# Fitting a nanobody to a DUF427 protein

The surface this binder covers is a patch of strands, loops and a short helical stretch, where alanines and other nonpolar residues lie among several arginines. It belongs to a DUF427 domain-containing protein from Euryhalocaulis, and the binder is a nanobody (VHH). All structures and binding effects described here are computed, and none is measured.

Target sequence: MSKSAGDHPITIETEPRRVTVEAGGRTIIGANVVLVLKEAGYKPVFYFARDAAAMALLEKSDHVTHCPYKGDATHYHVRTPDGLIENAVWSYENPRDGVSEIKDHLAVYPSKLDMTEH

Starting nanobody: QVQLQESGGGLEQPGGSLRLSCATSGVTSNIKLVGWYRQAPGKQRELVATFFSDGDTYYADFVEGRFTISRDNAKNTVYLQMNGLRPEDTAVYYCHAARFGEDGYTLENYWGQGTQVTVSS

A model of the two together, with the target as the first chain:
Amino acid sequence: MSKSAGDHPITIETEPRRVTVEAGGRTIIGANVVLVLKEAGYKPVFYFARDAAAMALLEKSDHVTHCPYKGDATHYHVRTPDGLIENAVWSYENPRDGVSEIKDHLAVYPSKLDMTEH
Amino acid sequence: QVQLQESGGGLEQPGGSLRLSCATSGVTSNIKLVGWYRQAPGKQRELVATFFSDGDTYYADFVEGRFTISRDNAKNTVYLQMNGLRPEDTAVYYCHAARFGEDGYTLENYWGQGTQVTVSS
């Protein structure tokens, strides 16, 4: 469990949750444990280990976003039979120290991919 | 669990051909994909080709039509036919498979130990 204190608290907890992420009839992620990142004022975000993902379906993007508290997030497109779903997955590959637990984990934009908790 | 056994690597001349095999054994139900990655010295492992359980295939752009992935379901074996080999194809080639576990939704990834392909310059 990692916490960020001060004016912007972030907590990260490992939780036994069964979550699938699908697109185009394919399962991108199938996990039985997730990291749950909580920031005050925001919905929790699931972070998935790459061992729970079909990485063959991900194509690295040149798109990068920046969070002052987490660092730079690289992005991935998702390959489907109908083409790429662009920038649908992000990953903090060099996160800031306060959130080091999410290093190389995957998170998804729920507006772009079909996430189901079981 | 799933075991992956690669074979067929070796030394070839530019323009030559090799056929890699990946035999799957153990618990082979619910395999969703089997494919090939490669890793050259000092480089990151990169996807080459994937055969999906629905019969669809994917090839990385650098393949440029030179490689063909196929499956023999009776032998639980996936092949990579590599034609038009180039020196830059020199790498260790790893078989990879992803399957659902017994719960039907947890995704599990498996890797072989690799087979060396060397294309002389």

Residues are numbered sequentially along each chain, without an antibody numbering scheme. Every replacement is made in the binder, and each trial is compared with the template, meaning the best design so far.

## Trial 1: L33Y/D56Q

Q: What is the predicted net effect on binding when the template is altered to give L33Y/D56Q?

A: A large net loss is predicted. In the template, binder L33 in CDR1 only grazes target A54, while binder D56 in CDR2 forms a salt bridge with target R26. The variant has no reliable pose, so its contacts cannot be read. Glutamine lacks the charge for that bridge and tyrosine needs more room than leucine, so either could be responsible.

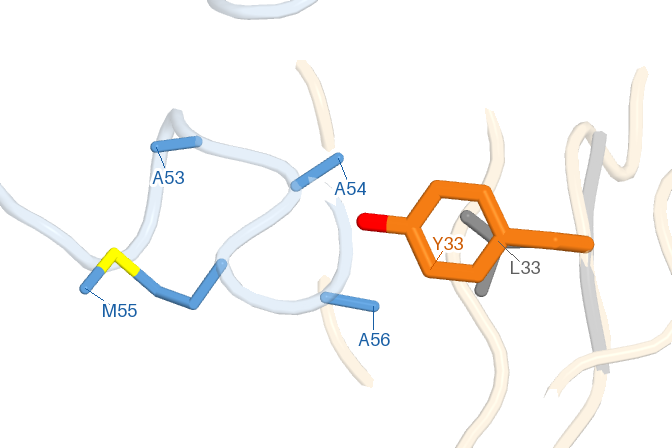
L33Y is laid onto the template's pose near target A53, A54, M55 and A56, with the old side chain gray, the new one orange and target residues blue. Here and below, any dashes link polar atoms that lie close in one sampled model; the text goes by what most predictions agree on, which may be fewer bonds.

## Trial 2: N109V

Q: Tell me whether N109V affects how the binder is predicted to bind the target.

A: It seems to: predicted binding weakens. Binder N109 in CDR3 hydrogen-bonds to the backbone of target D51 and A53. Valine rests against D51 but has no polar side-chain atoms to make those bonds. This target loop appears to favor a hydrogen-bonding partner over a nonpolar neighbor.

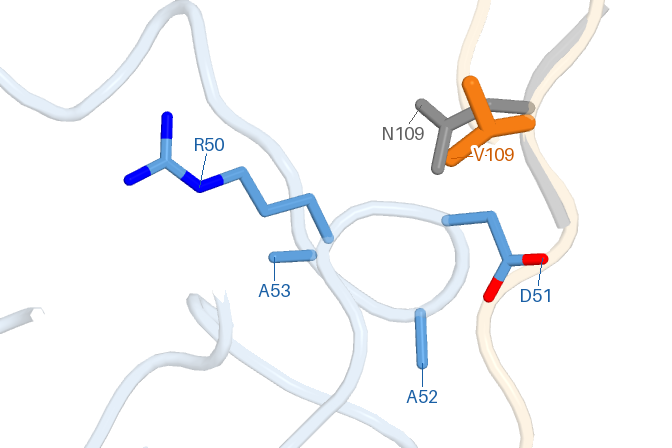
N109V is shown with target R50, D51, A52 and A53.

## Trial 3: D56E/D103L

Q: I'm curious whether D56E/D103L leaves the target bound more firmly in the model.

A: No, much less firmly in the model. The template has two salt bridges, from binder D56 to target R26 and from binder D103 in CDR3 to target R18. Glutamate keeps the first charge but lengthens its side chain, and leucine removes the second. No dependable pose emerges, and the two effects cannot be separated.

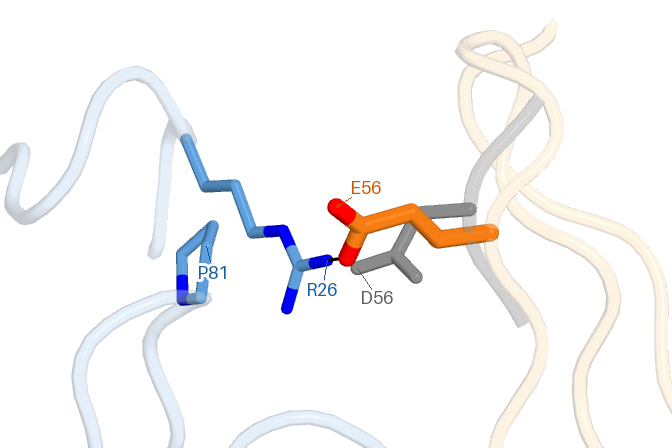
D56E is shown with target R26 and P81.

## Trial 4: Y105D/N109L

Q: Is Y105D/N109L expected to increase the binder's affinity for the target?

A: No; a large decrease is expected. Binder Y105 in CDR3 lies against target R18, T20 and H118, and aspartate offers far less surface for that packing. Leucine at binder 109, like valine, cannot supply the amide's bonds to target D51 and A53. Both changes are plausible costs, but the model cannot place the variant with confidence.

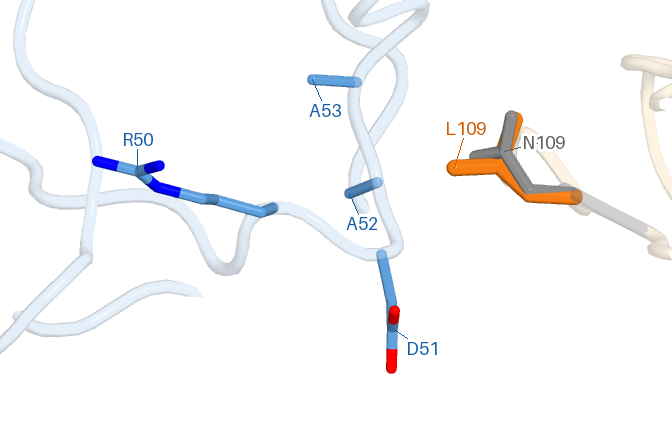
N109L is laid onto the template's pose beside target R50, D51, A52 and A53.

## Trial 5: D103W

Q: What is the predicted net effect on binding of D103W?

A: A net loss is predicted. Binder D103 pairs with target R18, whereas tryptophan finds no lasting contact with the target. An aromatic ring can stack on arginine, but this one does not. With only one position changed, the result suggests that the salt bridge is useful.

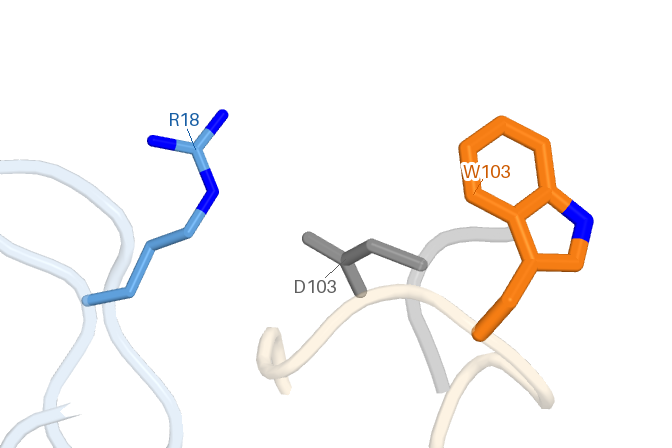
D103W is shown with target R18.

## Trial 6: F52W/N109M

Q: Tell me whether F52W/N109M affects predicted binding.

A: It seems to: predicted binding weakens sharply. Binder F52 in CDR2 sits against target R26 and L57, and tryptophan brings a larger ring to that spot. Methionine removes the amide with which binder N109 holds the target backbone. The pose becomes uncertain, leaving crowding, lost hydrogen bonds or both as possible causes.

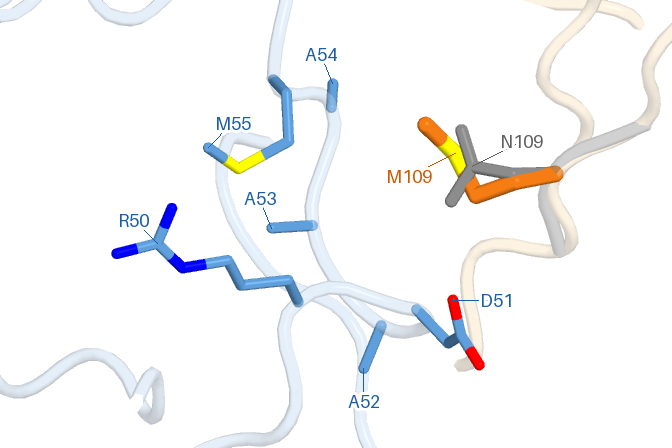
N109M is laid onto the template's pose beside target residues R50 through M55.

## Trial 7: T106I

Q: I'd like to know whether T106I leaves the target bound more firmly in the model.

A: No, the modelled binding is less firm. Binder T106 in CDR3 just brushes target G30, A31 and N32, while isoleucine packs against A31 and N32. The contacts do not explain the loss, a reminder that added contact need not improve a design. The starting sequence is still the template.

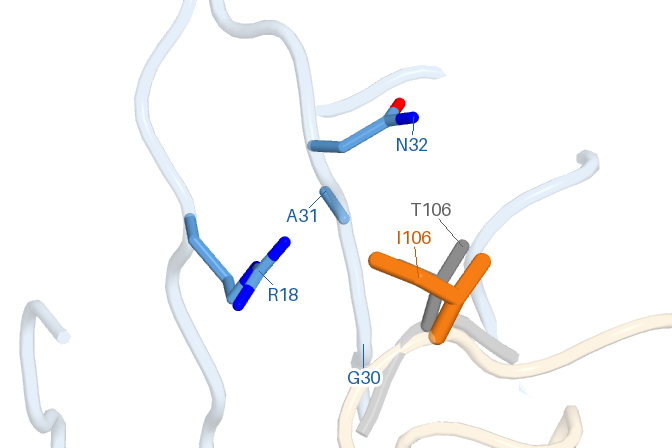
T106I is shown with target R18, G30, A31 and N32.

## Trial 8: F52L

Q: Is F52L expected to increase affinity for the target?

A: Yes, an increase is expected. Leucine at binder 52 keeps phenylalanine's contacts with target R26 and L57, and its neighbors adjust. Binder T50 now touches target A56. Binder Y58 gives up its hydrogen bond to target R79, instead bonding to and packing against R26. The smaller side chain may let CDR2 settle more closely around that arginine. F52L is carried into the template.

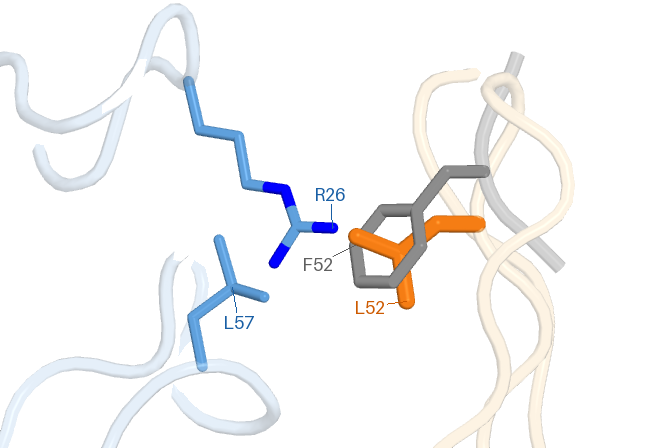
F52L is shown with target R26 and L57.

## Trial 9: L33M/L107V

Q: What net effect on binding is predicted for L33M/L107V?

A: A large net loss is predicted. Binder L107 in CDR3 nestles among target T27, I29, A52, A53 and A54, and its backbone hydrogen-bonds to that of target G30. The shorter valine keeps the bond but packs only against A52. At binder 33, methionine turns a glancing approach into packing on target A54 and L57.

Elsewhere, binder T50, L52 and Y58 lose contacts with target A56 or R26, while binder Y37, Y58 and D103 regain polar contacts seen in the starting design. Underfilling the space at binder 107 is a plausible cause, although this pair does not isolate it.

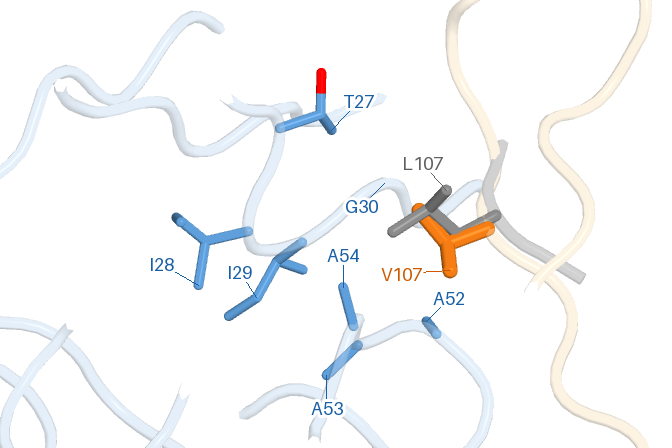
L107V is shown with target T27 through G30 and A52 through A54.

## Trial 10: A98L/Y105L

Q: Tell me whether A98L/Y105L affects predicted binding.

A: It seems to: predicted binding improves. Binder A98 in CDR3 has no stable target contact, but leucine reaches target A54, a natural nonpolar partner. Leucine at binder 105 keeps tyrosine's packing on target T20 and H118, so a ring is not essential there.

Binder D103 recovers its salt bridge to target R18, which the template lacks. In exchange, binder L107 leaves target A54 and binder N109 loses its bond to target A53. The gain belongs to the pair, and both replacements join the template.

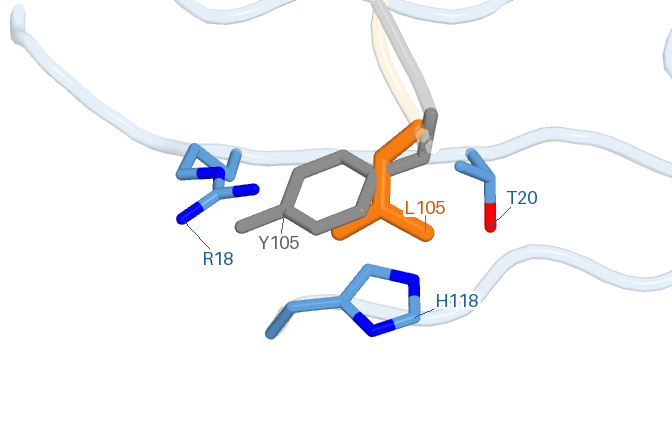
Y105L is shown with target R18, T20 and H118.

## Trial 11: F100H/L107N

Q: I'm curious whether F100H/L107N leaves the target bound more firmly in the model.

A: No, less firmly in the model. Binder F100 in CDR3 rests on target T27, which histidine hardly reaches. Asparagine at binder 107 keeps the backbone bond to target G30 and adds a bond to the backbone of target A52. However, it packs only on A52, giving up target T27, I29, G30 and A53. Both replacements trade nonpolar surface for polarity, apparently a poor exchange overall.

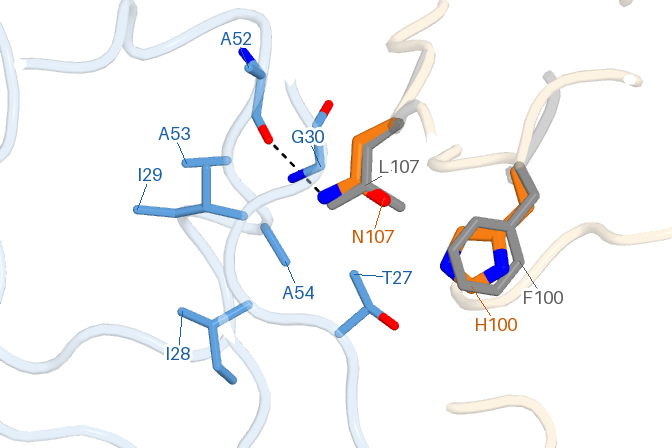
L107N and F100H are shown with target T27 through G30 and A52 through A54.

## Trial 12: L52P

Q: Is L52P expected to increase affinity for the target?

A: No; essentially no change is expected. Proline at binder 52 keeps leucine's contact with target R26 but loses target L57. Binder L33 picks up L57, and binder N109 regains its bond to the backbone of target A53. These shifts may offset the loss, suggesting that a compact nonpolar residue is enough here. The template keeps L52.

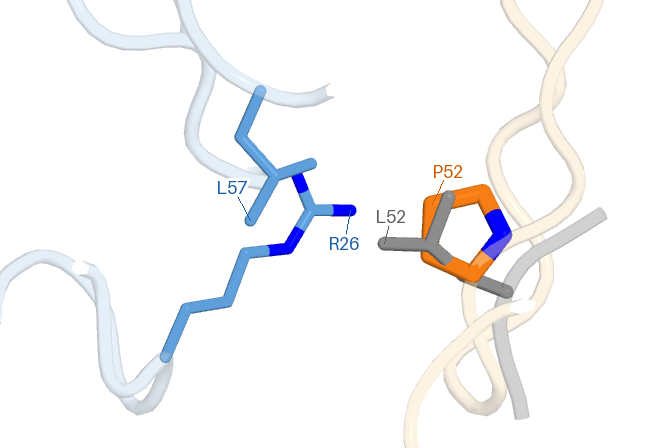
L52P is shown with target R26 and L57.

## Trial 13: L107N

Q: What is the predicted net effect on binding of L107N alone?

A: A large net loss is predicted. Asparagine again bonds to the backbone of target G30 and A52, but of leucine's packing only the contact with A52 survives. As a single replacement, it suggests that an extra hydrogen bond cannot make up for nonpolar filling at this site. The contacts do not explain why the loss is milder when F100H is also present.

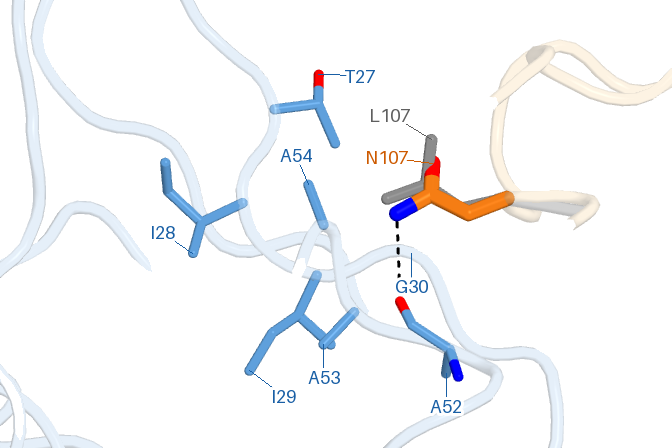
L107N is shown with target T27 through G30 and A52 through A54.

## Trial 14: L105G

Q: Tell me whether L105G affects predicted binding.

A: It seems to: predicted binding weakens greatly. Glycine has no side chain to cover target T20 and H118 as binder L105 does. Its backbone bonds to that of target A31, the backbone of binder D103 bonds to target R18, and binder L107 trades packing on target G30 for A54. These adjustments apparently cannot replace the lost packing, and glycine may also loosen CDR3.

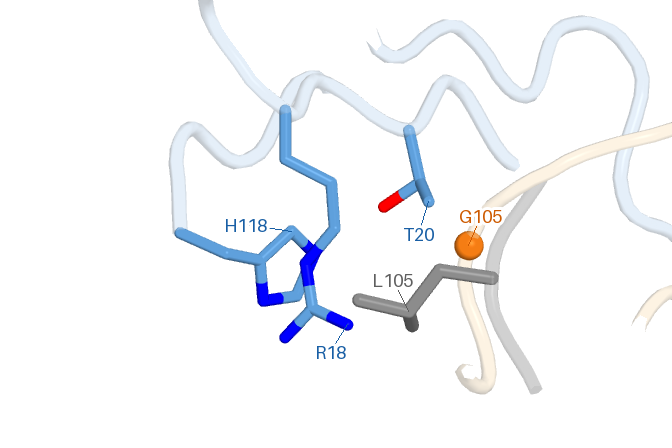
L105G is shown with target R18, T20 and H118.

## Trial 15: N109Q

Q: I'd like to know whether N109Q leaves the target bound more firmly in the model.

A: Yes, more firmly in the model. In the current template, binder N109 bonds only to the backbone of target D51. Glutamine carries the same amide one carbon farther out, bonding to the backbone of both D51 and A53 while also packing on D51. Valine offered that packing without the bonds, so an amide with enough reach is the likely advantage. Q109 enters the template.

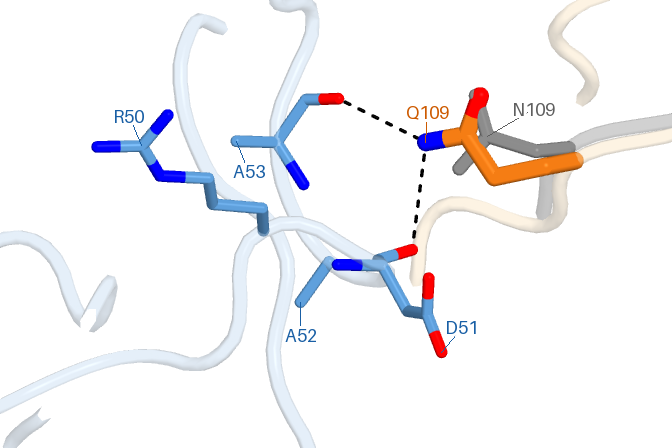
N109Q is shown with target R50, D51, A52 and A53.

## Trial 16: L98F

Q: Is L98F expected to increase affinity for the target?

A: No; a large decrease is expected. Phenylalanine at binder 98 touches target A54 just as leucine does, but contacts elsewhere disappear. Binder T50 leaves target A56, binder L52 leaves target R26, and binder Y58 loses its hydrogen bond to R26. The bulkier ring may tilt the nanobody enough to unseat CDR2.

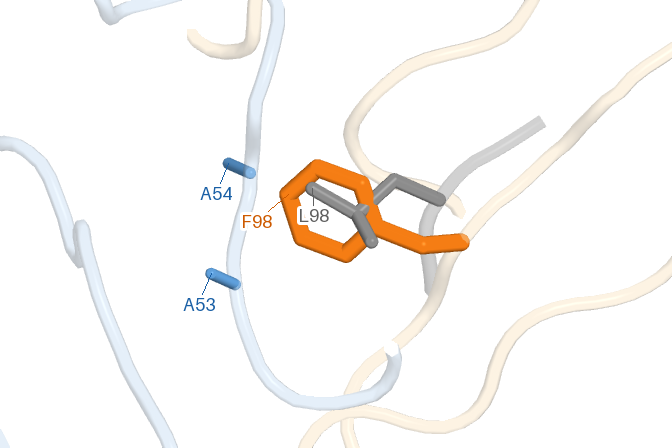
L98F is shown with target A53 and A54.

## Trial 17: K32Y/Y58I

Q: What net effect on binding is predicted for K32Y/Y58I?

A: A net gain is predicted. Binder K32 in CDR1 makes no consistent target contact, whereas tyrosine packs on target T27 and hydrogen-bonds to its backbone. Isoleucine at binder 58 keeps the packing on target R79 but gives up tyrosine's contacts with target R26 and L57. Binder T106 gains contact with target N32, and binder T50 leaves target A56.

A ring with a hydroxyl suits a strand offering both a surface and a backbone partner, but neither replacement is tested alone. Both are carried forward.

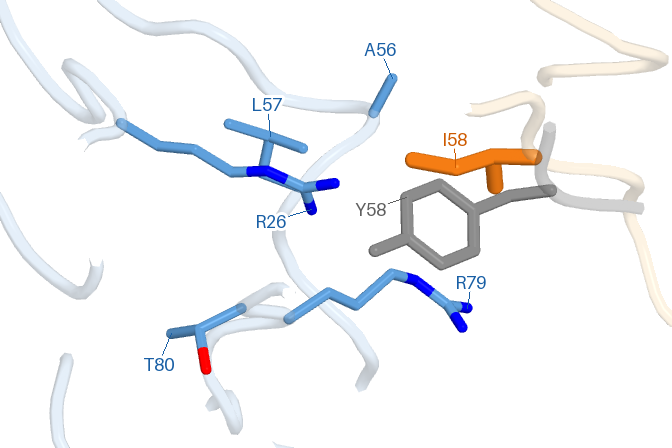
Y58I is shown with target R26, A56, L57, R79 and T80.

## The resulting design

The best design overall is K32Y/F52L/Y58I/A98L/Y105L/N109Q. It is predicted to bind far better than the starting nanobody, with a confidently modelled interface.

Final sequence: QVQLQESGGGLEQPGGSLRLSCATSGVTSNIYLVGWYRQAPGKQRELVATFLSDGDTIYADFVEGRFTISRDNAKNTVYLQMNGLRPEDTAVYYCHALRFGEDGLTLEQYWGQGTQVTVSS

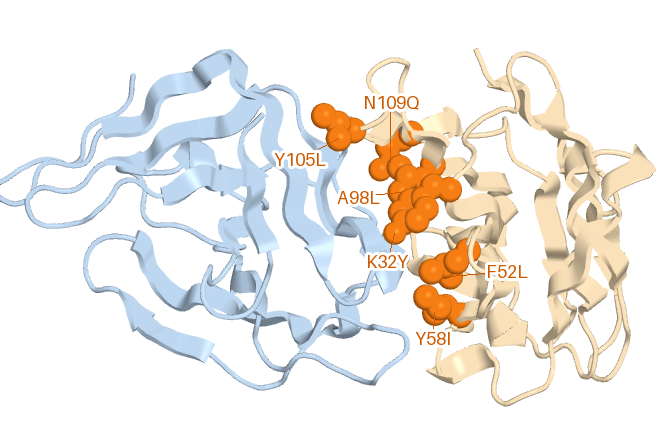
The whole final complex is shown with the target pale blue, the binder pale orange and side chains that differ from the start as orange spheres.

## What this target wants from a binder

The predictions favor medium-sized nonpolar side chains at the main packing sites. Binder L107 fills the space among target T27, I29, A52 and A53 while pairing backbones with target G30. Binder L105 covers target R18, T20 and H118, binder L98 meets target A54, and binder L52 lies against target R26 and L57, where proline is also tolerated.

Around these, the predictions favor well-placed polar groups: glutamine at binder 109 for the backbone of target D51 and A53, and aspartate at binder 103 for target R18. The final model also pairs binder D54 and D56 with target R26, sets binder Y32 and F100 on target T27, and rests binder I58 on target R79. Their individual contributions are not isolated.

The changes the predictions disfavor are asparagine at binder 107, glycine at 105, phenylalanine at 98, tryptophan at 103, isoleucine at 106 and a nonpolar side chain at 109.